User: Which surface of the Trm112 family protein from Sutterella does this nanobody cover?

Target: MTQRIPDFLVCPVCKGKLIAGKSEAAASPEELLCPACALAFPIQDGIPMMLAQDARKLSDEEAAKVKLEAERLSGKAPRPGQF

Starting nanobody: EVQLQESGGGLVQAGGSLRLSCAASGRTSSIYVMGWFRQAPGKEREFVAEILIIIGLTYYADSVKGRFTISRDNAKNTVYLQMNSLKPEDTAVYYCAALSILNPNKAYWGQGTQVTVSS

In silico complex, binder last:
């Protein structure tokens, strides 16, 4: 289940939009993802850890998935419902 | 390199429930979207539901909203479709589908499972 992220919460590296996600590799099941930087910021006890030094670098495969999922959310083809 | 196998179809009375399963095998780590489509005799295949693998957002066709729920078991590479309040118009062959980062514009499809809802 994806949680809504406050509008003021942005990637500390690129200032881009973040997406809530459930990382397969993370010690925490919830993270905030920056598709542009390929970074995941942990959420610890409900608190997003928003320093670049706290970020986990996504694996190449994980980054590719996040990028395509984000493109699908933004309405780029293939869009939700298109296979 | 990705194979999908549906199960859980059958005959059910109107108002009843069924749970479909779709097990993925092969290069399952490459999958970024899984979903369900259906095709009734003489009709085109239509979208039912999908789930984004990392983000976890779900989408539904209007005709099934509130009655069907898609979910995923991350540990088993398996996606489910819980179908409640079934109607005769839900009768169709249900297909599991996936999109992969290896070929993101080409879907992988299962062989389908028959769901028949009698009045």
């Amino acid at each position: 289940m994806t949680q809504r992220i406050p509008d003021f919460l942005v990637c500390p590296v690129c200032k881009g939009k973040l997406i809530a996600g459930k990382s397969e590799a993370a010690a925490s099941p919830e993270e905030l993802l920056c598709p542009a930087c390929a970074l995941a910021f942990p959420i610890q006890d409900g608190i997003p850890m928003m320093l670049a030094q706290d970020a986990r670098k996504l694996s190449d495969e994980e980054a590719a998935k996040v990028k395509l999922e984000a493109e699908r959310l933004s309405g780029k083809a293939p869009r939700p419902g298109q296979f | 390199e990705v194979q999908l196998q549906e199960s859980g179809g059958g005959l059910v009375q109107a108002g009843g429930s069924l749970r479909l399963s779709c097990a993925a095998s092969g290069r399952t780590s490459s999958i970024y979207v899984m979903g369900w489509f259906r095709q009734a005799p003489g009709k085109e295949r239509e979208f039912v539901a999908e789930i984004l693998i990392i983000i976890g957002l779900t989408y539904y066709a209007d005709s099934v909203k509130g009655r069907f729920t898609i979910s995923r078991d991350n540990a088993k590479n398996t996606v489910y479709l819980q179908m409640n309040s079934l109607k005769p118009e839900d009768t169709a062959v249900y297909y599991c589908a996936a999109l992969s980062i290896l070929n993101p514009n080409k879907a992988y499809w299962g062989q389908g499972t028959q769901v028949t809802v009698s009045s």

Reply: It covers a helical face running from target Glu61 to Leu73, the tail ending in Phe83, and an edge near Ile19 and Lys22. CDR1 and CDR3 meet the early part of the helix, CDR2 surrounds target Glu69, and framework and loop residues together cradle target Phe83. Numbering is sequential along each chain and follows no antibody scheme. All structures and outcomes here are computed predictions, untested by experiment.

User: What does Y32A+L99I do to the starting design?

Reply: This variant is predicted to bind more weakly, so the start remains the incumbent, the best design so far. In CDR1, Tyr32 lies against target Lys65, Leu68 and Glu69, and alanine no longer reaches Glu69. In CDR3, Ile99 meets target Phe83 as leucine did. Reduced coverage of the helix is a plausible cost, though either edit could be responsible.

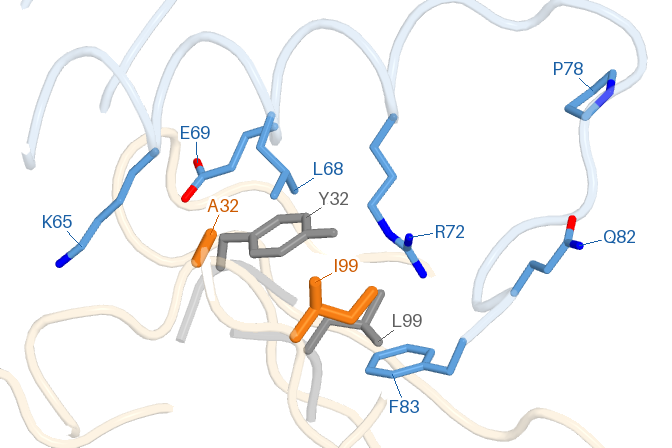
Y32A+L99I near target Lys65, Leu68, Glu69 and Phe83, with old side chains gray, new ones orange and target residues blue. Dashes in these pictures mark polar contacts in a single prediction; a bond that most other predictions lack is treated as absent in the text.

User: What about I54L+I101V?

Reply: The calculation disfavors it. In CDR2, Leu54 gains target Leu33 but gives up packing against Glu69 and a backbone hydrogen bond with Lys22. In CDR3, Val101 loses target Glu61. The salt bridge from binder Arg72 to target Glu24 also goes. Moving the side-chain branch at 54 may shift the loop.

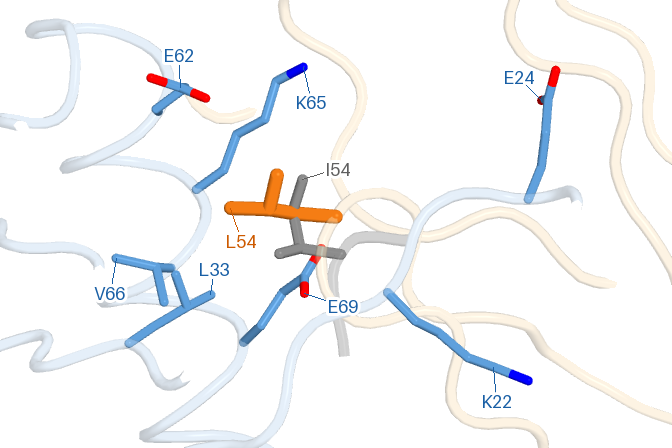
I54L among target Lys22, Leu33, Lys65, Val66 and Glu69.

User: And E50T alone?

Reply: A weaker binder is expected. Glu50 in CDR2 forms a salt bridge with target Arg72, hydrogen-bonds to the Gly81 backbone and touches Pro80 and Phe83. Short, neutral threonine retains only Phe83, suggesting that glutamate's charge and reach help engage the helix and tail together.

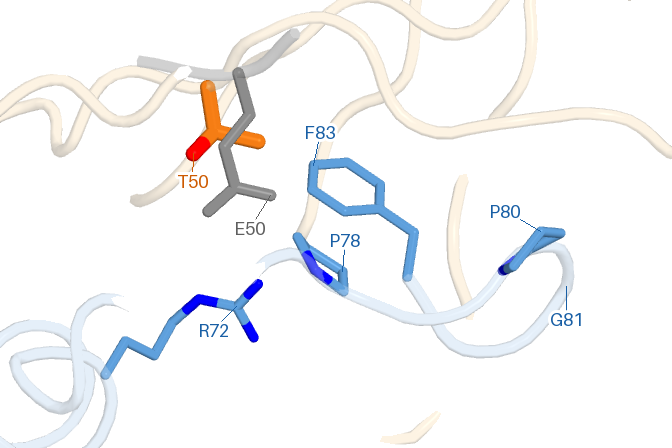
E50T beside target Arg72, Pro80, Gly81 and Phe83.

User: How does L57F+L99Y fare?

Reply: It is less likely to bind, by the model. Phe57 in CDR2 keeps target Leu73 but loses Thr2. Tyr99 still meets target Phe83, while binder Glu50 no longer does. The added ring may crowd the pocket around that residue.

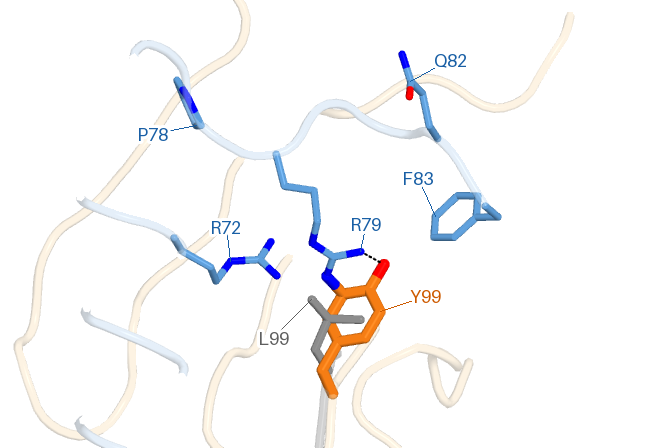
L99Y near target Arg72, Gln82 and Phe83.

User: What happens with L57Y+P104V?

Reply: Predicted binding is about the same, and the incumbent stays. Tyr57 keeps both of leucine's contacts and adds a hydrogen bond to target Thr2. Val104 in CDR3 grazes target Leu68, where proline had no lasting contact. Binder Glu50 loses its hold on target Pro80 and Gly81, so gains and losses may cancel.

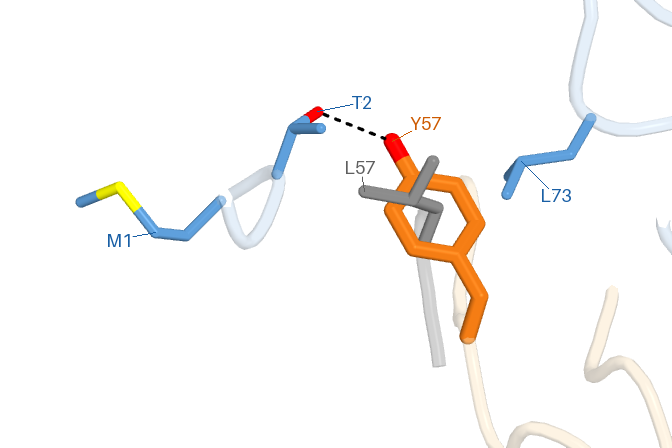
L57Y beside target Met1, Thr2 and Leu73.

User: And I101L+P104L?

Reply: The pair is predicted to diminish binding. Ile101 rests on target Glu61, Ala64, Lys65 and Leu68. Leucine there loses Leu68, which the binder's new Leu104 only brushes. Position 101 may fit the helix better with a side chain that branches close to the backbone.

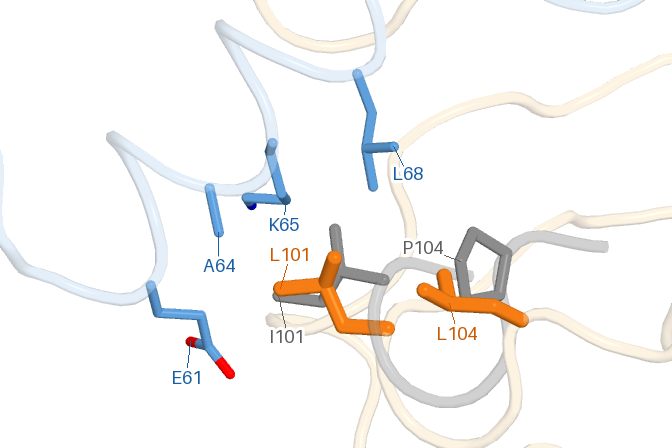
I101L+P104L along target Glu61, Ala64, Lys65 and Leu68.

User: What does L57F+L99F give?

Reply: Weaker binding is predicted. Phe57 again loses target Thr2. Phe99 keeps target Phe83, but binder Val33 and Glu50 lose it, and Glu50's hydrogen bond to target Gly81 breaks. This also suggests crowding, although both aromatic edits at 99 come with L57F and cannot be judged separately.

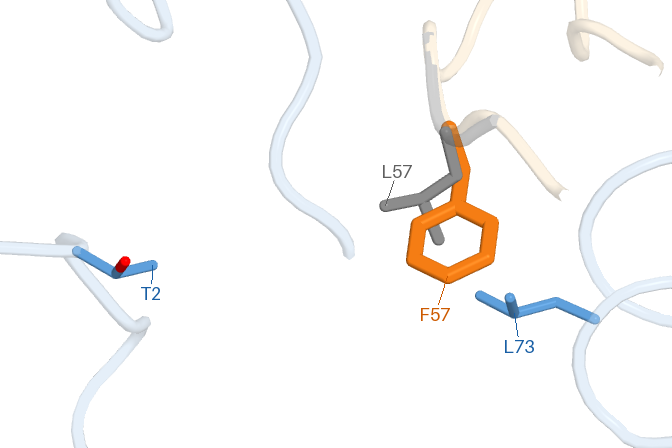
L57F beside target Thr2 and Leu73.

User: How about L57V+A107S?

Reply: This variant is predicted to bind more tightly and becomes the incumbent. Val57 keeps target Leu73 and drops Thr2, while Ser107 in CDR3 touches target Phe83 as alanine did. Binder Leu52 now reaches target Arg72, and binder Ile54 reaches target Ser23. The smaller valine may let CDR2 settle differently, but the credit belongs to the pair.

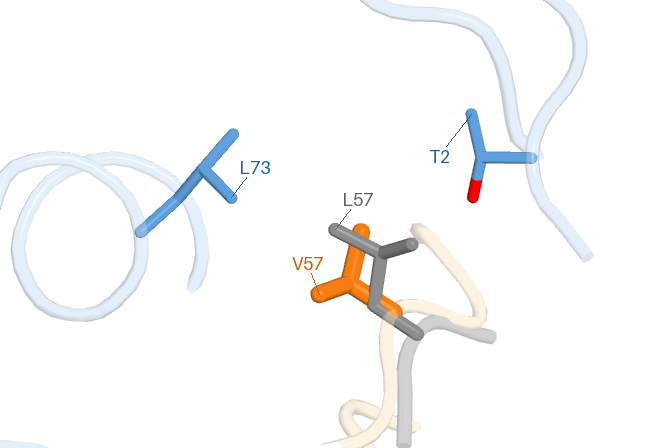
L57V beside target Thr2 and Leu73.

User: What follows from S29T+Y32N?

Reply: It is expected to be a much weaker binder. In CDR1, Thr29 keeps the backbone hydrogen bond to target Lys65 but loses serine's bond to Glu61. Asn32 touches only target Lys65, giving up Leu68 and Glu69. Binder Ile54 also loses its bond with target Lys22. Like alanine, asparagine seems too small to replace the tyrosine ring.

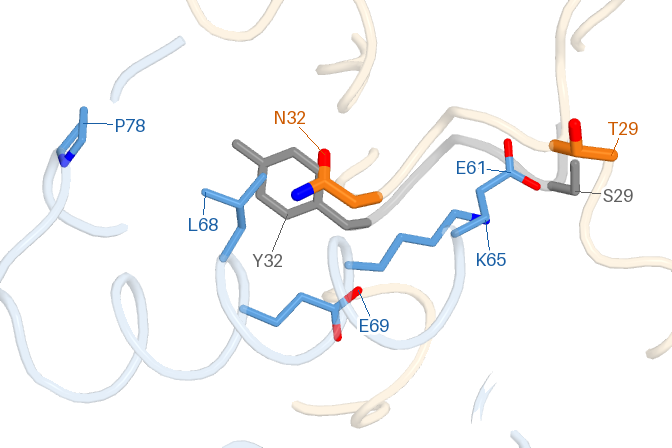
S29T+Y32N near target Glu61, Lys65, Leu68 and Glu69.

User: And S30A+E50Y?

Reply: The calculation strongly disfavors it. CDR1 position 30 only skims target Glu61 and Lys65 either way. Tyr50 hydrogen-bonds to the backbone of target Arg72 and touches Pro78 and Phe83, but the salt bridge and Gly81 bond are gone. Together with E50T, this points to the missing glutamate as the likelier cause.

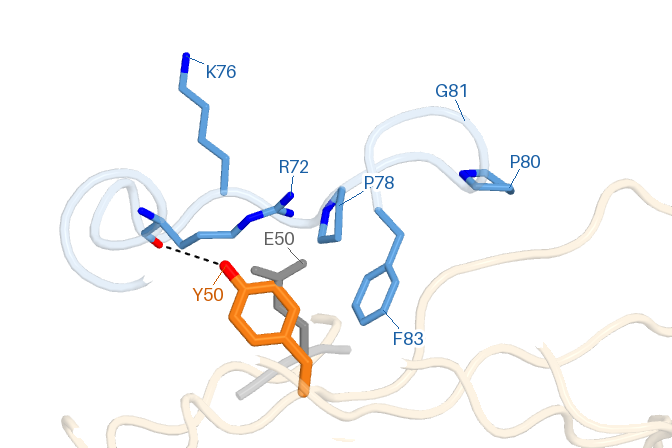
E50Y among target Arg72, Pro78, Gly81 and Phe83.

User: What about V57L+A98L?

Reply: Binding is less likely, by the model. Leu57 adds target Gln3 to its Leu73 contact, and CDR3 position 98 remains at the fringe of target Phe83. The backbone bond with target Lys22 moves from binder Ile54 to Ile55, and binder Leu52 loses target Arg72. This fits a preference for valine at 57 without isolating it.

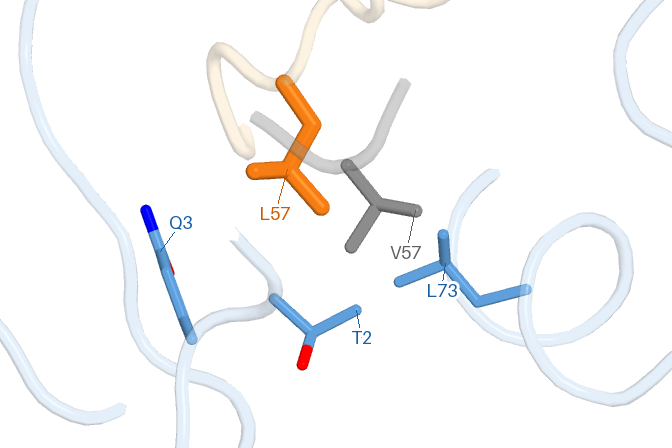
V57L beside target Thr2, Gln3 and Leu73.

User: How does L52I+Y59D do?

Reply: It is predicted to bind far more weakly. In CDR2, Ile52 keeps target Glu69 and Arg72 and adds Leu73, but Asp59 loses tyrosine's contact with target Pro80. Binder Phe47 and Glu50 also lose contacts with the tail. Aromatic rings pack well against proline, so removing this one may loosen the whole patch.

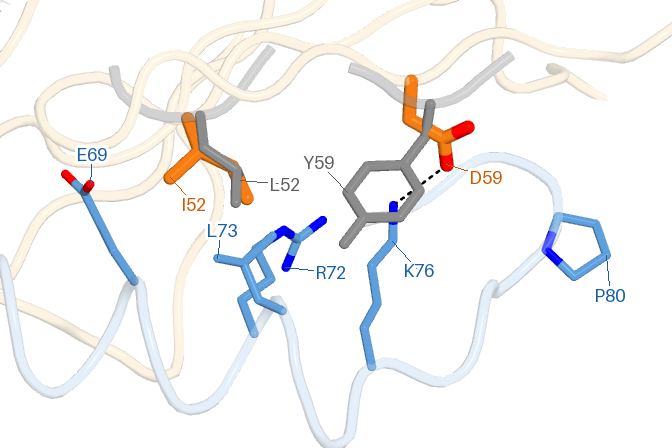
L52I+Y59D near target Glu69, Arg72, Leu73 and Pro80.

User: And I55T alone?

Reply: The edit is predicted to boost binding and joins the incumbent. Ile55 in CDR2 lies against target Ile19 and Glu69, with a backbone hydrogen bond to the latter. Threonine keeps that bond and the Ile19 contact, and trades packing on Glu69 for another hydrogen bond to it. A hydroxyl probably suits this carboxylate better than a hydrocarbon does. Framework Asn74 also gains a bond to target Glu24, although binder Asp73 brings a like charge nearby.

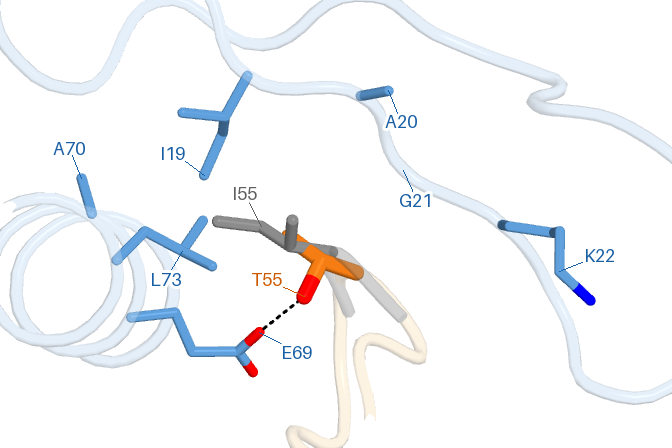
I55T among target Ile19, Lys22, Glu69 and Leu73.

User: What does I31V+Y59H change?

Reply: Expected binding is essentially unchanged, so neither edit is kept. CDR1 position 31 just grazes target Lys65 before and after. His59 rests on target Pro80 as tyrosine does, suggesting that another flat ring can serve there.

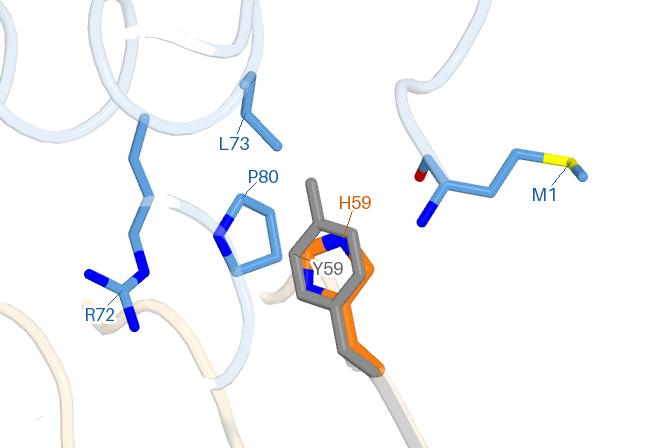
Y59H near target Arg72, Leu73 and Pro80.

User: And I53W+V57Y?

Reply: This variant is disfavored by the calculation. Trp53 in CDR2 keeps the backbone bond to target Glu69, with no new packing for its bulk. Tyr57 adds target Thr2 alongside Leu73. However, binder Leu52 loses target Arg72, and binder Asn74 loses a hydrogen bond to target Glu24. The larger residues may displace the loop.

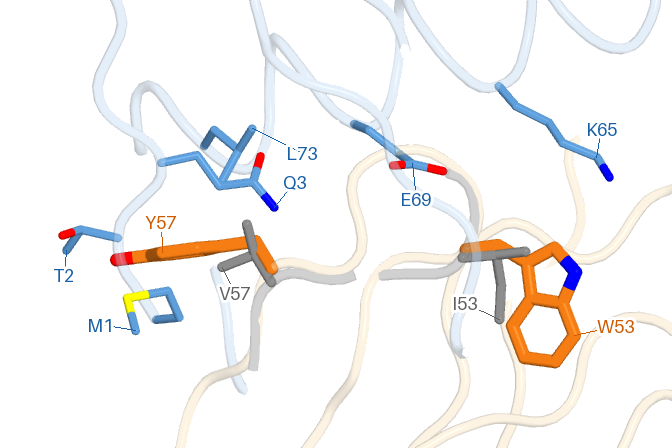
I53W+V57Y near target Thr2, Lys65, Glu69 and Leu73.

User: What happens with L52S?

Reply: It is predicted to diminish binding. Leu52 spans target Glu69, Arg72 and Leu73, whereas serine offers only a hydrogen bond to Glu69. Binder Ile53 and Ile54 lose their backbone bonds to that glutamate, so leucine's packing probably holds the loop in position to make them.

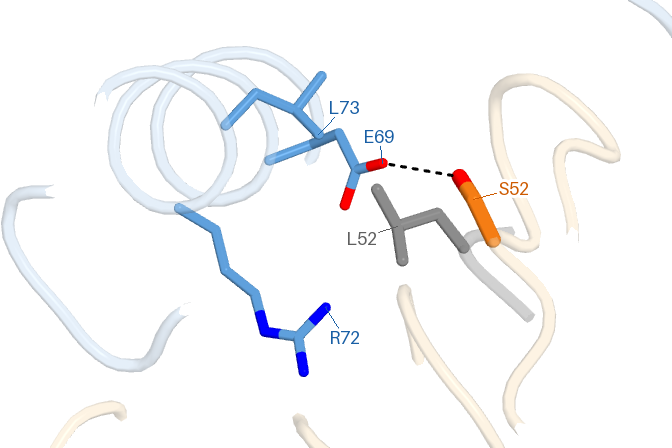
L52S beside target Glu69, Arg72 and Leu73.

User: How about I54V+I101V?

Reply: A stronger binder is expected, and it becomes the incumbent. Val54 loses target Val66 but keeps its packing on Lys65 and Glu69 and its backbone bonds to Lys22 and Glu69. Val101 again drops target Glu61, while binder Thr55 and Val57 gain target Gln3. The contrast with I54L+I101V suggests that position 54 prefers branching at the beta carbon, though the incumbent has changed in between.

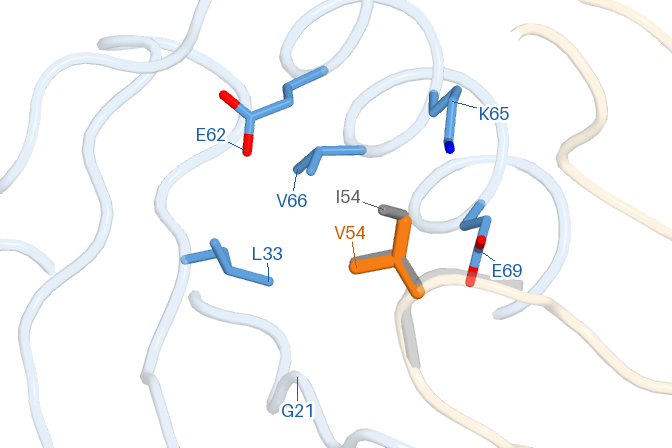
I54V among target Leu33, Lys65, Val66 and Glu69.

User: And S30T+L102D?

Reply: The calculation has no real preference, and the incumbent stays. Thr30, like serine, only brushes target Glu61 and Lys65, and CDR3 position 102 makes no consistent contact either way. Binder Arg72 gains a hydrogen bond to the target Lys22 backbone without evident benefit.

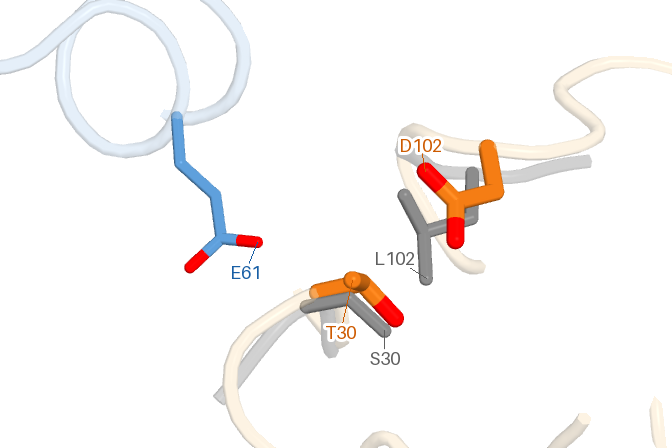
S30T+L102D shown with target Glu61.

User: Which design is best overall?

Reply: The one carrying I54V+T55's parent edit I55T, along with L57V+I101V+A107S, is predicted to bind far more tightly than the start, and its interface is modelled with confidence.

Final nanobody: EVQLQESGGGLVQAGGSLRLSCAASGRTSSIYVMGWFRQAPGKEREFVAEILIVTGVTYYADSVKGRFTISRDNAKNTVYLQMNSLKPEDTAVYYCAALSVLNPNKSYWGQGTQVTVSS

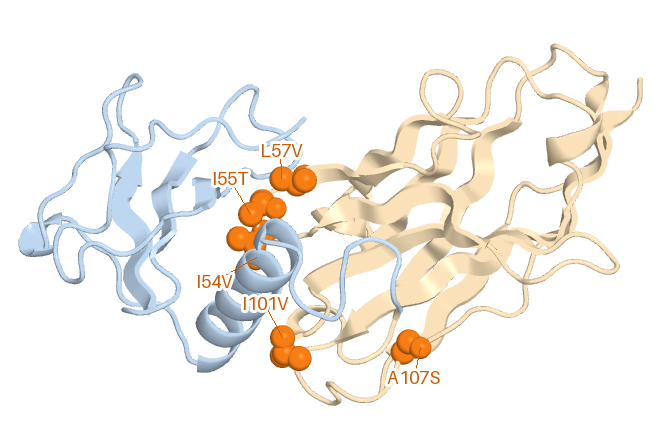
The final complex, with the target pale blue, the binder pale orange and side chains that differ from the start as orange spheres.

User: What does this target want from a binder?

Reply: Along the helix, the predictions favor a CDR2 whose backbone at 53 to 55 hydrogen-bonds to target Glu69, supported by hydrophobic Leu52 and the hydroxyl of Thr55. They also favor binder Glu50 opposite target Arg72. These three side-chain preferences are the clearest, because single edits isolate them.

Paired edits suggest compact, beta-branched residues at binder positions 54, 57 and 101, Ser29 and Tyr32 against the helix, and a ring at 59 against target Pro80. Target Phe83 sits in a mostly hydrophobic pocket lined by binder Val33, Phe37, Ala97, Leu99, Ser107 and Trp109.

The predictions argue against removing the charge at 50, shrinking 32 or 52, or placing aspartate at 59, leucine at 54 or 101, or an aromatic ring at 99. They favor a new hydrogen bond when the surrounding bonds survive it.